Side-chain edits to a nanobody directed at Moorena CutA

The starting design is a nanobody (VHH) modelled against CutA, a divalent cation tolerance protein from Moorena. All structures and binding effects described here are computed, and none is measured. Residues are numbered sequentially along each chain, without an antibody numbering scheme.

Target sequence: MKLYYVTLNTTEEASKISKELLEQKLAVCTNWFPITCAYSWEGKIVEEPETVLIIKTQSGYREEIEQVISKYITYTNFIAELSPESVNSGFREWLNKEVYLKG

Starting design: QVQLVESGGGLVQAGGSLRLSCAASGFSVSGTHARWYRQAPGKEREWVAAILPRSDKTYYADSVKGRFTISRDNAKNTVYLQMNSLKPEDTAVYYCNVAKELRPGSVEEYWGQGTQVTVSA

The two are predicted to dock like this:
């Protein structure tokens, strides 16, 4: 299985992206939460609100997931693919029922 | 003055081709996120295609995949939509959208006025 850590500007964006991913069976479930982002810009530290979207899915769906995201946001964001070392068996069973394992 | 102007629309028979242009002035399309949308009468505006800022990776709606091609010409400061094998259901006003990134996570979006595409049976 794979996790995607995705940064967005708003919870509304996270909700819309999550809905489409679930409808297309590209994820078994998602989570999102507000965060504060800090970065250096033109010699100053800037702090801005953002939202993290966590996407739980199978291997091989990066292209399809990025396509869905690109429909809803136009700015450059962070999209990281993570491989958990292990996942409890009940969740893996649910994932396998909802998202096809690519060959 | 910042402006996007679409052109290249018109009346074409089914099976034909058109190339839409989206010419930018007042800013560069280089490194921008460019998209095409369309809106048929009585329907909501729908996303058609996108070209990403840095990778130039392209994405297409299922209804146009394999028939339409989005591209960007930085020298002419223009975004294109090549539309082949046109069908009557492709009839719509086509809108260009370009997002210029001001800083990480912050964009300024521009829209064109739209260009009419009509595909006759």
């Amino acid at each position: 299985m794979k996790l995607y850590y995705v940064t967005l500007n708003t919870t509304e964006e996270a909700s819309k992206i999550s809905k489409e991913l679930l409808e297309q069976k590209l994820a078994v479930c998602t989570n999102w939460f507000p965060i504060t982002c800090a970065y250096s810009w033109e010699g100053k530290i800037v702090e801005e609100p953002e939202t993290v979207l966590i996407i739980k899915t199978q291997s091989g769906y990066r292209e399809e997931i990025e396509q869905v995201i690109s429909k809803y946001i136009t700015y450059t964001n962070f999209i990281a693919e993570l491989s958990p070392e292990s996942v409890n068996s009940g969740f893996r069973e649910w994932l396998n029922k909802e998202v096809y394992l690519k060959g | 003055q910042v402006q996007l102007v679409e052109s290249g629309g018109g009346l074409v028979q089914a099976g034909g081709s058109l190339r839409l242009s989206c010419a930018a002035s007042g800013f560069s399309v280089s490194g921008t996120h460019a998209r095409w949308y369309r809106q048929a009468p009585g329907k909501e505006r729908e996303w058609v295609a996108a070209i990403l800022p840095r990778s130039d990776k392209t994405y297409y709606a299922d209804s146009v995949k394999g028939r339409f091609t989005i591209s960007r010409d930085n020298a002419k400061n223009t975004v294109y939509l090549q539309m082949n094998s046109l069908k009557p259901e492709d009839t719509a006003v086509y809108y260009c959208n370009v997002a210029k990134e001001l800083r990480p996570g912050s964009v300024e979006e521009y829209w064109g006025q739209g260009t009419q595409v009509t595909v006759s049976a």

The nanobody spans three neighbouring surfaces. Its CDR2 residues K57 and Y59, with framework residues W47 and Y60, lie along a target helix bearing E63, E66, Q67 and K71. Binder residues H33, R54, A99, E101, V107 and E109 surround the target loop from I73 to T76. The CDR3 tip, R103 to G105, reaches the target's strand residues Y39, W41 and E48 and its loop residue N9. Each design below is made from, and compared with, the best so far, called the incumbent.

1. The model predicts that K57R leaves binding about unaltered. The CDR2 lysine forms salt bridges with E63 and E66 on the target helix, whereas arginine pairs only with E66. Either positive side chain appears to suit this acidic patch, and the incumbent keeps its lysine.

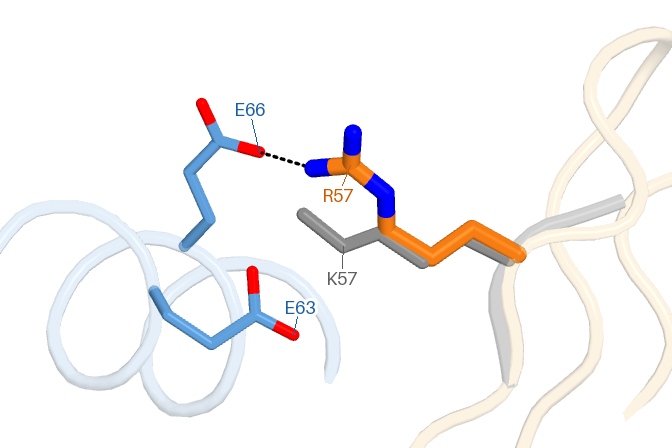
K57R beside target E63 and E66, with the old side chain gray, the new one orange and target residues blue. These views use one predicted model apiece and draw its polar contacts as dashes; the text follows the consensus of the predictions, so the two can differ.

2. Set against the incumbent, the G105T design is predicted to bind more weakly. The CDR3 glycine hydrogen-bonds through its backbone to target N9, and with threonine the complex cannot be placed reliably. A side chain that branches close to the backbone may fit this turn poorly. The edit is dropped.

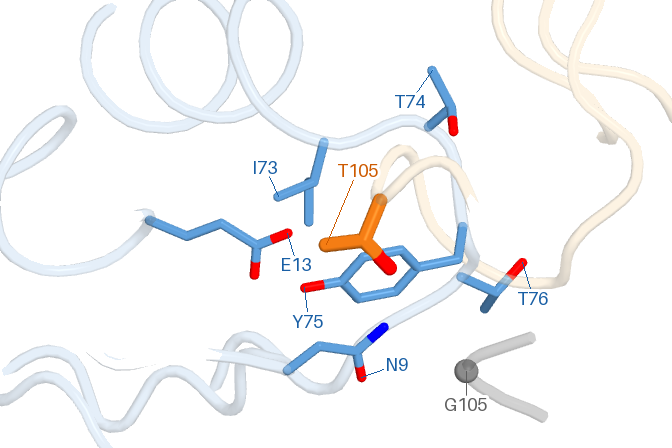
G105T laid onto the earlier design's pose, near target N9, E13 and I73 to T76.

3. With R103F, predicted binding deteriorates, and the edit is discarded. This CDR3 arginine hydrogen-bonds to target Y39, lies against W41 and forms a salt bridge with E48. The phenylalanine design has no dependable pose, plausibly because a ring could supply the packing but neither polar interaction.

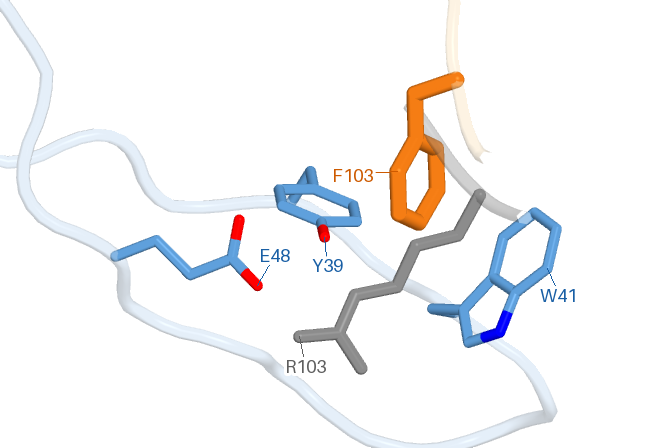
R103F laid onto the earlier design's pose, with target Y39, W41 and E48.

4. Against the target, E101H makes for a worse binder in the model. The CDR3 glutamate hydrogen-bonds to target T76, while the histidine design's placement is uncertain. A neutral ring may substitute poorly for a flexible carboxylate, so glutamate stays.

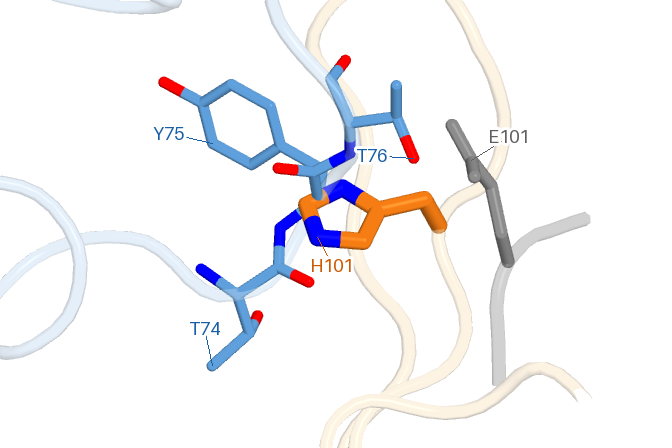
E101H laid onto the earlier design's pose, with target T74, Y75 and T76.

5. The E101Y design is expected to bind less strongly than the incumbent and is set aside. It replaces the same partner of target T76 and again gives no trustworthy arrangement. Histidine and tyrosine can both hydrogen-bond, which suggests that ring bulk or lost charge is the difficulty.

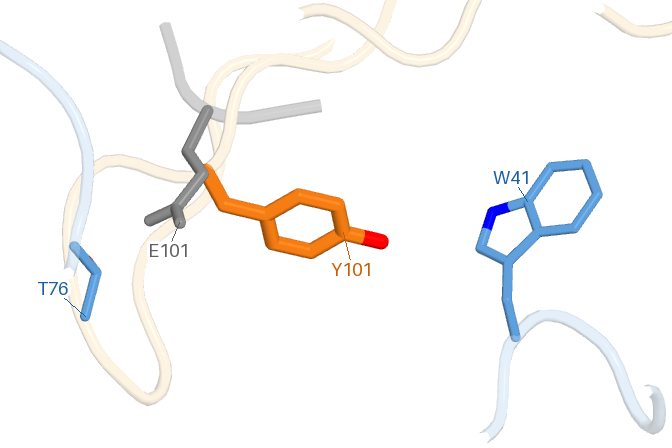
E101Y with target W41 and T76.

6. For S106H, the model predicts improved binding. The CDR3 serine only grazes target Y75, whereas histidine rests against E48 on the target strand and hydrogen-bonds to it. The larger polar side chain seems to reach an acidic partner that serine cannot. This design becomes the incumbent.

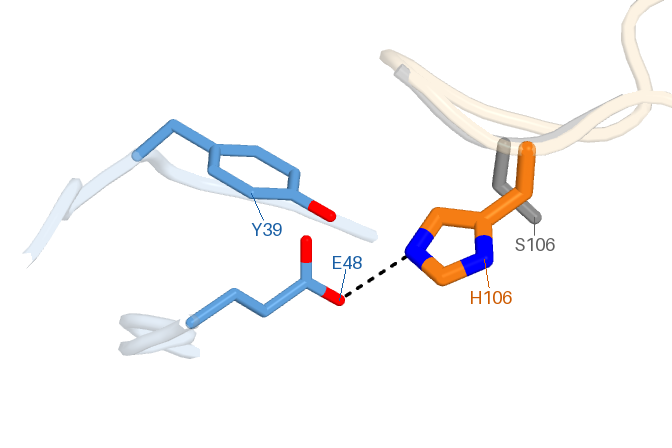
S106H with target Y39 and E48.

7. Made on the new incumbent, E101H is predicted to bind far more weakly. Here the glutamate lies against target Y75 and T76 and hydrogen-bonds to both the side chain and backbone of T76. Histidine again leaves the pose unresolved, consistent with a ring being unsuitable at this position, and is not kept.

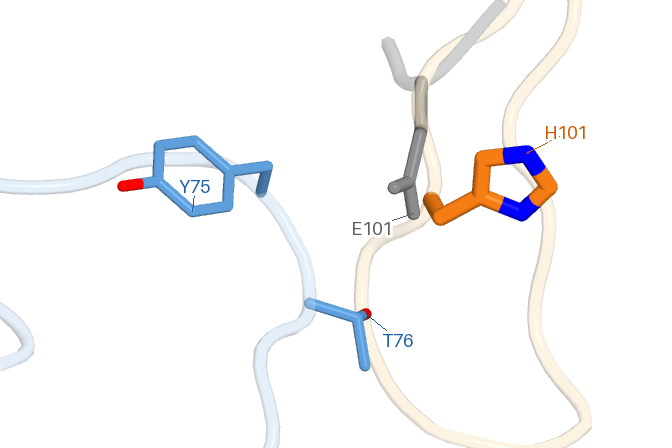
E101H with target Y75 and T76.

8. With Y59M, computed binding declines. The CDR2 tyrosine covers E63, E66 and Q67 of the target helix and hydrogen-bonds to E66. Methionine still touches E66 and Q67 but gives up E63 and the hydrogen bond. The broad ring, its hydroxyl or both probably matter, and tyrosine remains.

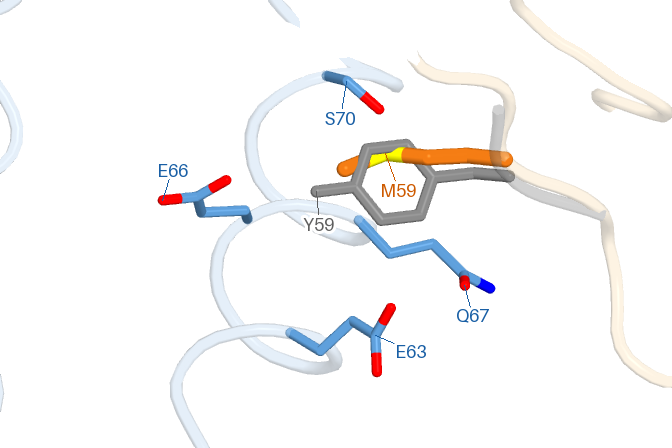
Y59M with target E63, E66, Q67 and S70.

9. Together, Y59F and G105V make for a far worse predicted binder, and neither is kept. Phenylalanine lacks the hydroxyl that binds target E66, while valine puts a branched side chain where the backbone meets target N9. No reliable pose emerges. Valine resembles the earlier threonine in shape, but the loss cannot be assigned to either edit alone.

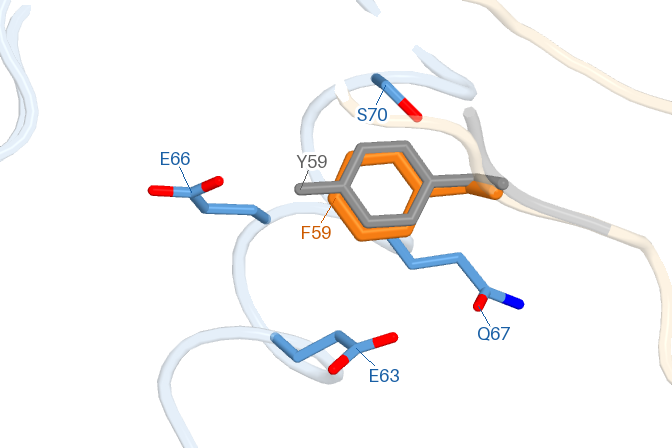
Y59F with target E63, E66, Q67 and S70.

10. The L102I design is expected to bind about as strongly as the incumbent. Leucine and isoleucine alike make only glancing contact with target W41, so reshaping this CDR3 side chain probably changes little at the interface. Leucine is retained.

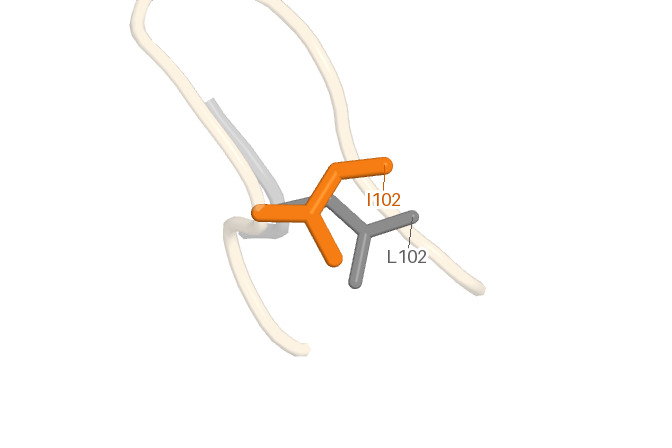
L102I, with no target residue close enough to be drawn.

11. The model predicts that G105R improves binding, making this design the incumbent. Arginine preserves the backbone hydrogen bond to target N9 and adds hydrogen bonds to the N9 side chain and the P49 backbone. It also lies along N9, E48 and E50, forming salt bridges with the glutamates. The position evidently has room for a side chain, and one that is long, positive and unbranched near the backbone appears to suit the acidic strand. The gain comes although binder E101 loses its hydrogen bonds to target T76.

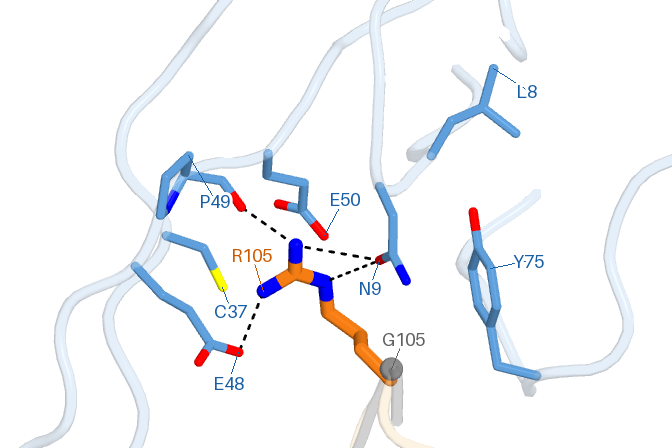
G105R with target L8, N9, C37, E48, P49, E50 and Y75.

12. Relative to the incumbent, the R35H design is predicted to bind more tightly and is carried forward. The CDR1 arginine now rests on target T74, whereas histidine merely brushes S70, I73 and T74. Elsewhere, binder H33 gains contact with target Y75, binder E109 settles against target T74, and framework K65 hydrogen-bonds to target Q67. The smaller residue may help indirectly, by letting its neighbours sit closer.

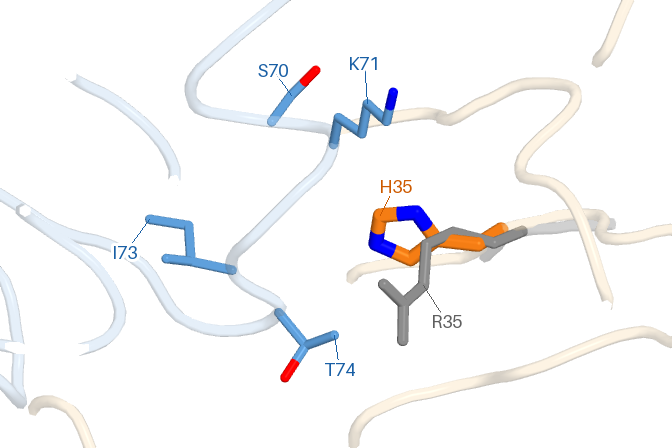
R35H with target S70, K71, I73 and T74.

13. With L52S and R105F combined, predicted binding deteriorates, and both are dropped. In CDR2, serine loses leucine's marginal contact with target S70. Phenylalanine keeps the backbone bond to target N9 and leans on Y39, but forfeits arginine's other hydrogen bonds and its salt bridges to E48 and E50. Binder K57 gains a salt bridge to target E66. Losing arginine is the likelier cause, although this design does not isolate it.

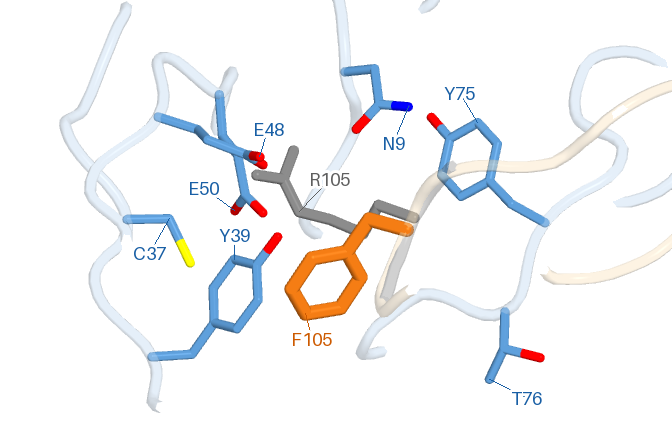
R105F with target N9, C37, Y39, E48, E50, Y75 and T76.

14. In the model, L102F makes for an essentially unchanged binder. Phenylalanine, like leucine, only skims target W41, and neighbouring binder R103 loses its hydrogen bond to target Y39 without evident cost. Extra hydrophobic bulk seems to offer nothing here, so the incumbent stands.

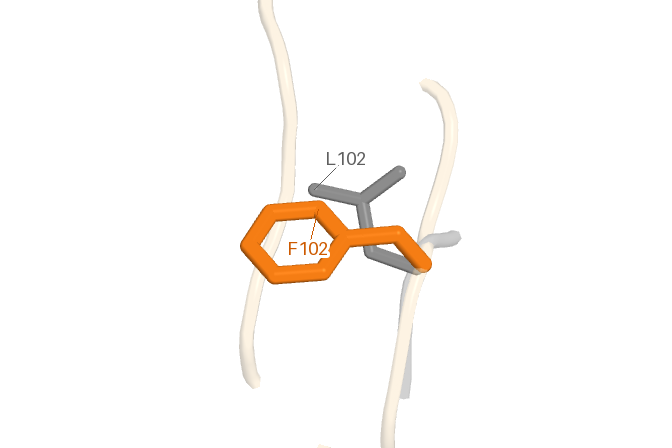
L102F, with no target residue near enough to be shown.

15. The design with R103N and P104V is expected to bind far less strongly and is discarded. Asparagine keeps arginine's contacts with target Y39 and W41 but not the salt bridge to E48. Valine keeps proline's contact with Y39 and trades W41 for T76, to which it hydrogen-bonds backbone to backbone. Binder R105 and V107 gain packing, while binder H33 loses target Y75 and binder K65 loses target Q67. Lost charge and lost proline rigidity are both plausible causes and cannot be separated.

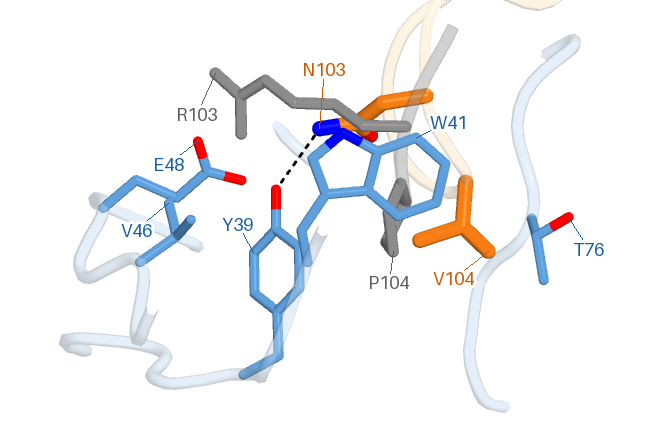
R103N and P104V with target Y39, W41, V46, E48 and T76.

16. For A99P, the model predicts greatly impaired binding, and alanine stays. Both residues lie against target T74 from the base of CDR3. Binder H35, K57 and E101 gain contacts, while binder H33, W47 and Y59 lose theirs with target Y75, Q67 and S70, respectively. These exchanges do not explain so large a loss, though proline may strain the backbone where the loop begins.

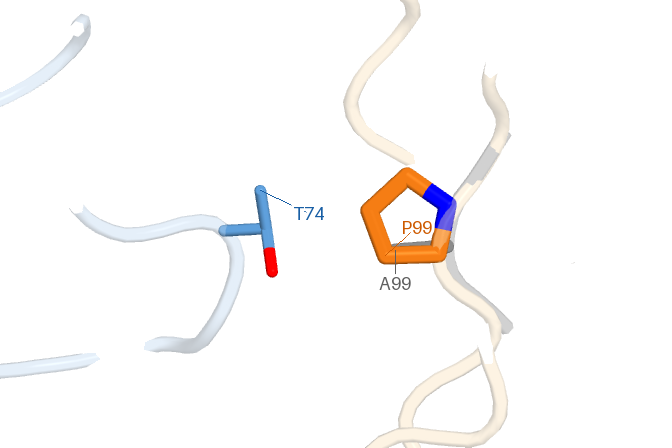
A99P with target T74.

17. Compared with the incumbent, the design with H33F and A99N is predicted to bind more tightly and takes its place. In CDR1, histidine touches target T74 to T76 and hydrogen-bonds to the T74 backbone. Phenylalanine gives up that bond and T76 but spreads across S70, I73, T74 and Y75. Asparagine, like alanine, rests on T74. Binder H35 gains a hydrogen bond to the target's I73 backbone, binder R105 and V107 gain packing, and binder E109 leaves target T74. A nonpolar ring may suit this junction of helix and loop, but the credit belongs to the pair.

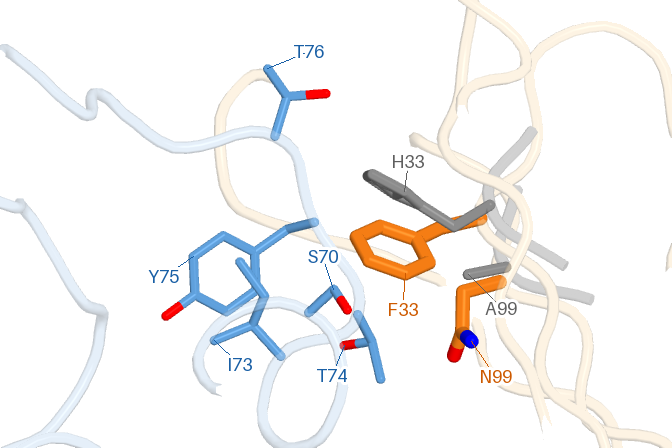
H33F and A99N with target S70 and I73 to T76.

18. With F33G, computed binding declines. Removing the ring leaves no persistent contact in place of those with target S70, I73, T74 and Y75. This supports a packing role for phenylalanine, which is retained, without showing that it outperforms histidine on its own.

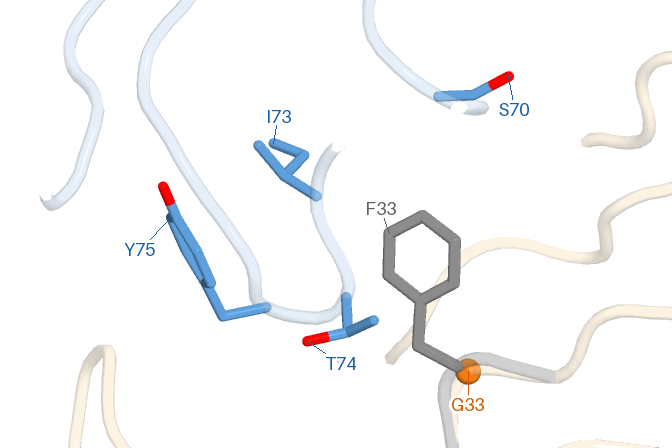
F33G with target S70, I73, T74 and Y75.

19. R54E makes for a worse predicted binder and is not adopted. The CDR2 arginine hydrogen-bonds to target T76, whereas glutamate finds no lasting partner. Binder E101 regains its bonds to T76 and binder H35 rests on target T74, but H35 loses its bond to target I73 and binder F33 withdraws from target S70 and I73. Arginine may therefore help to position CDR1 as well as making its own contact.

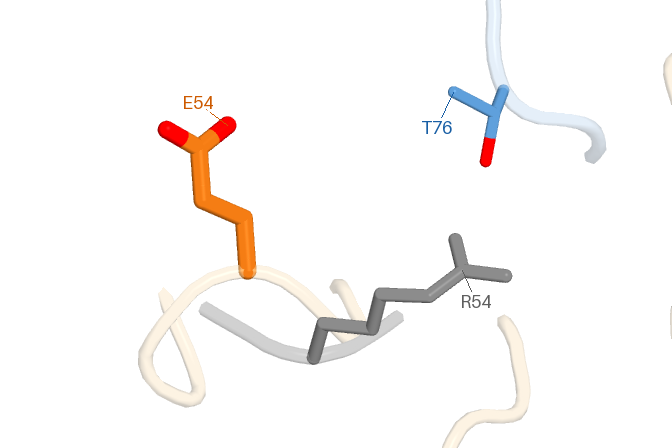
R54E with target T76.

The best design overall is design 17, which carries H33F, R35H, A99N, G105R and S106H. Its interface is modelled with confidence, and it is predicted to bind far better than the starting design.

Final design: QVQLVESGGGLVQAGGSLRLSCAASGFSVSGTFAHWYRQAPGKEREWVAAILPRSDKTYYADSVKGRFTISRDNAKNTVYLQMNSLKPEDTAVYYCNVNKELRPRHVEEYWGQGTQVTVSA

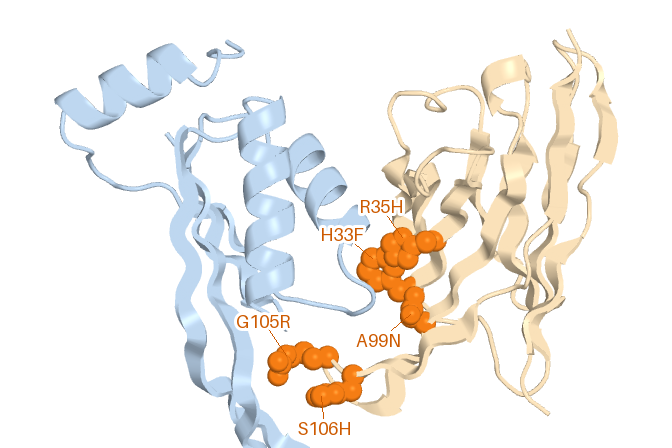
The final complex, with the target pale blue, the binder pale orange and the side chains that differ from the start as orange spheres.

On the target's strands, the predictions favor positive and hydrogen-bonding side chains at the CDR3 tip. Binder R103 and R105 pair with the acidic patch of target E48 and E50, binder H106 adds a hydrogen bond to E48, and binder P104 lies against target Y39 and W41. Along the target helix, they favor tyrosine at binder position 59 and either lysine or arginine at 57, next to the framework contacts of W47, Y60 and K65. Around the target loop from I73 to T76, they favor a ring at binder position 33, histidine over arginine at 35, alanine or asparagine at 99 and arginine at 54. Binder position 102 is peripheral and tolerates each hydrophobic residue tried.

The predictions argue against removing the positive charge at binder positions 54, 103 or 105, although at 105 that evidence comes partly from a paired edit. They also disfavor threonine and possibly valine at 105, rings at 101, proline at 99, methionine at 59 and glycine at 33.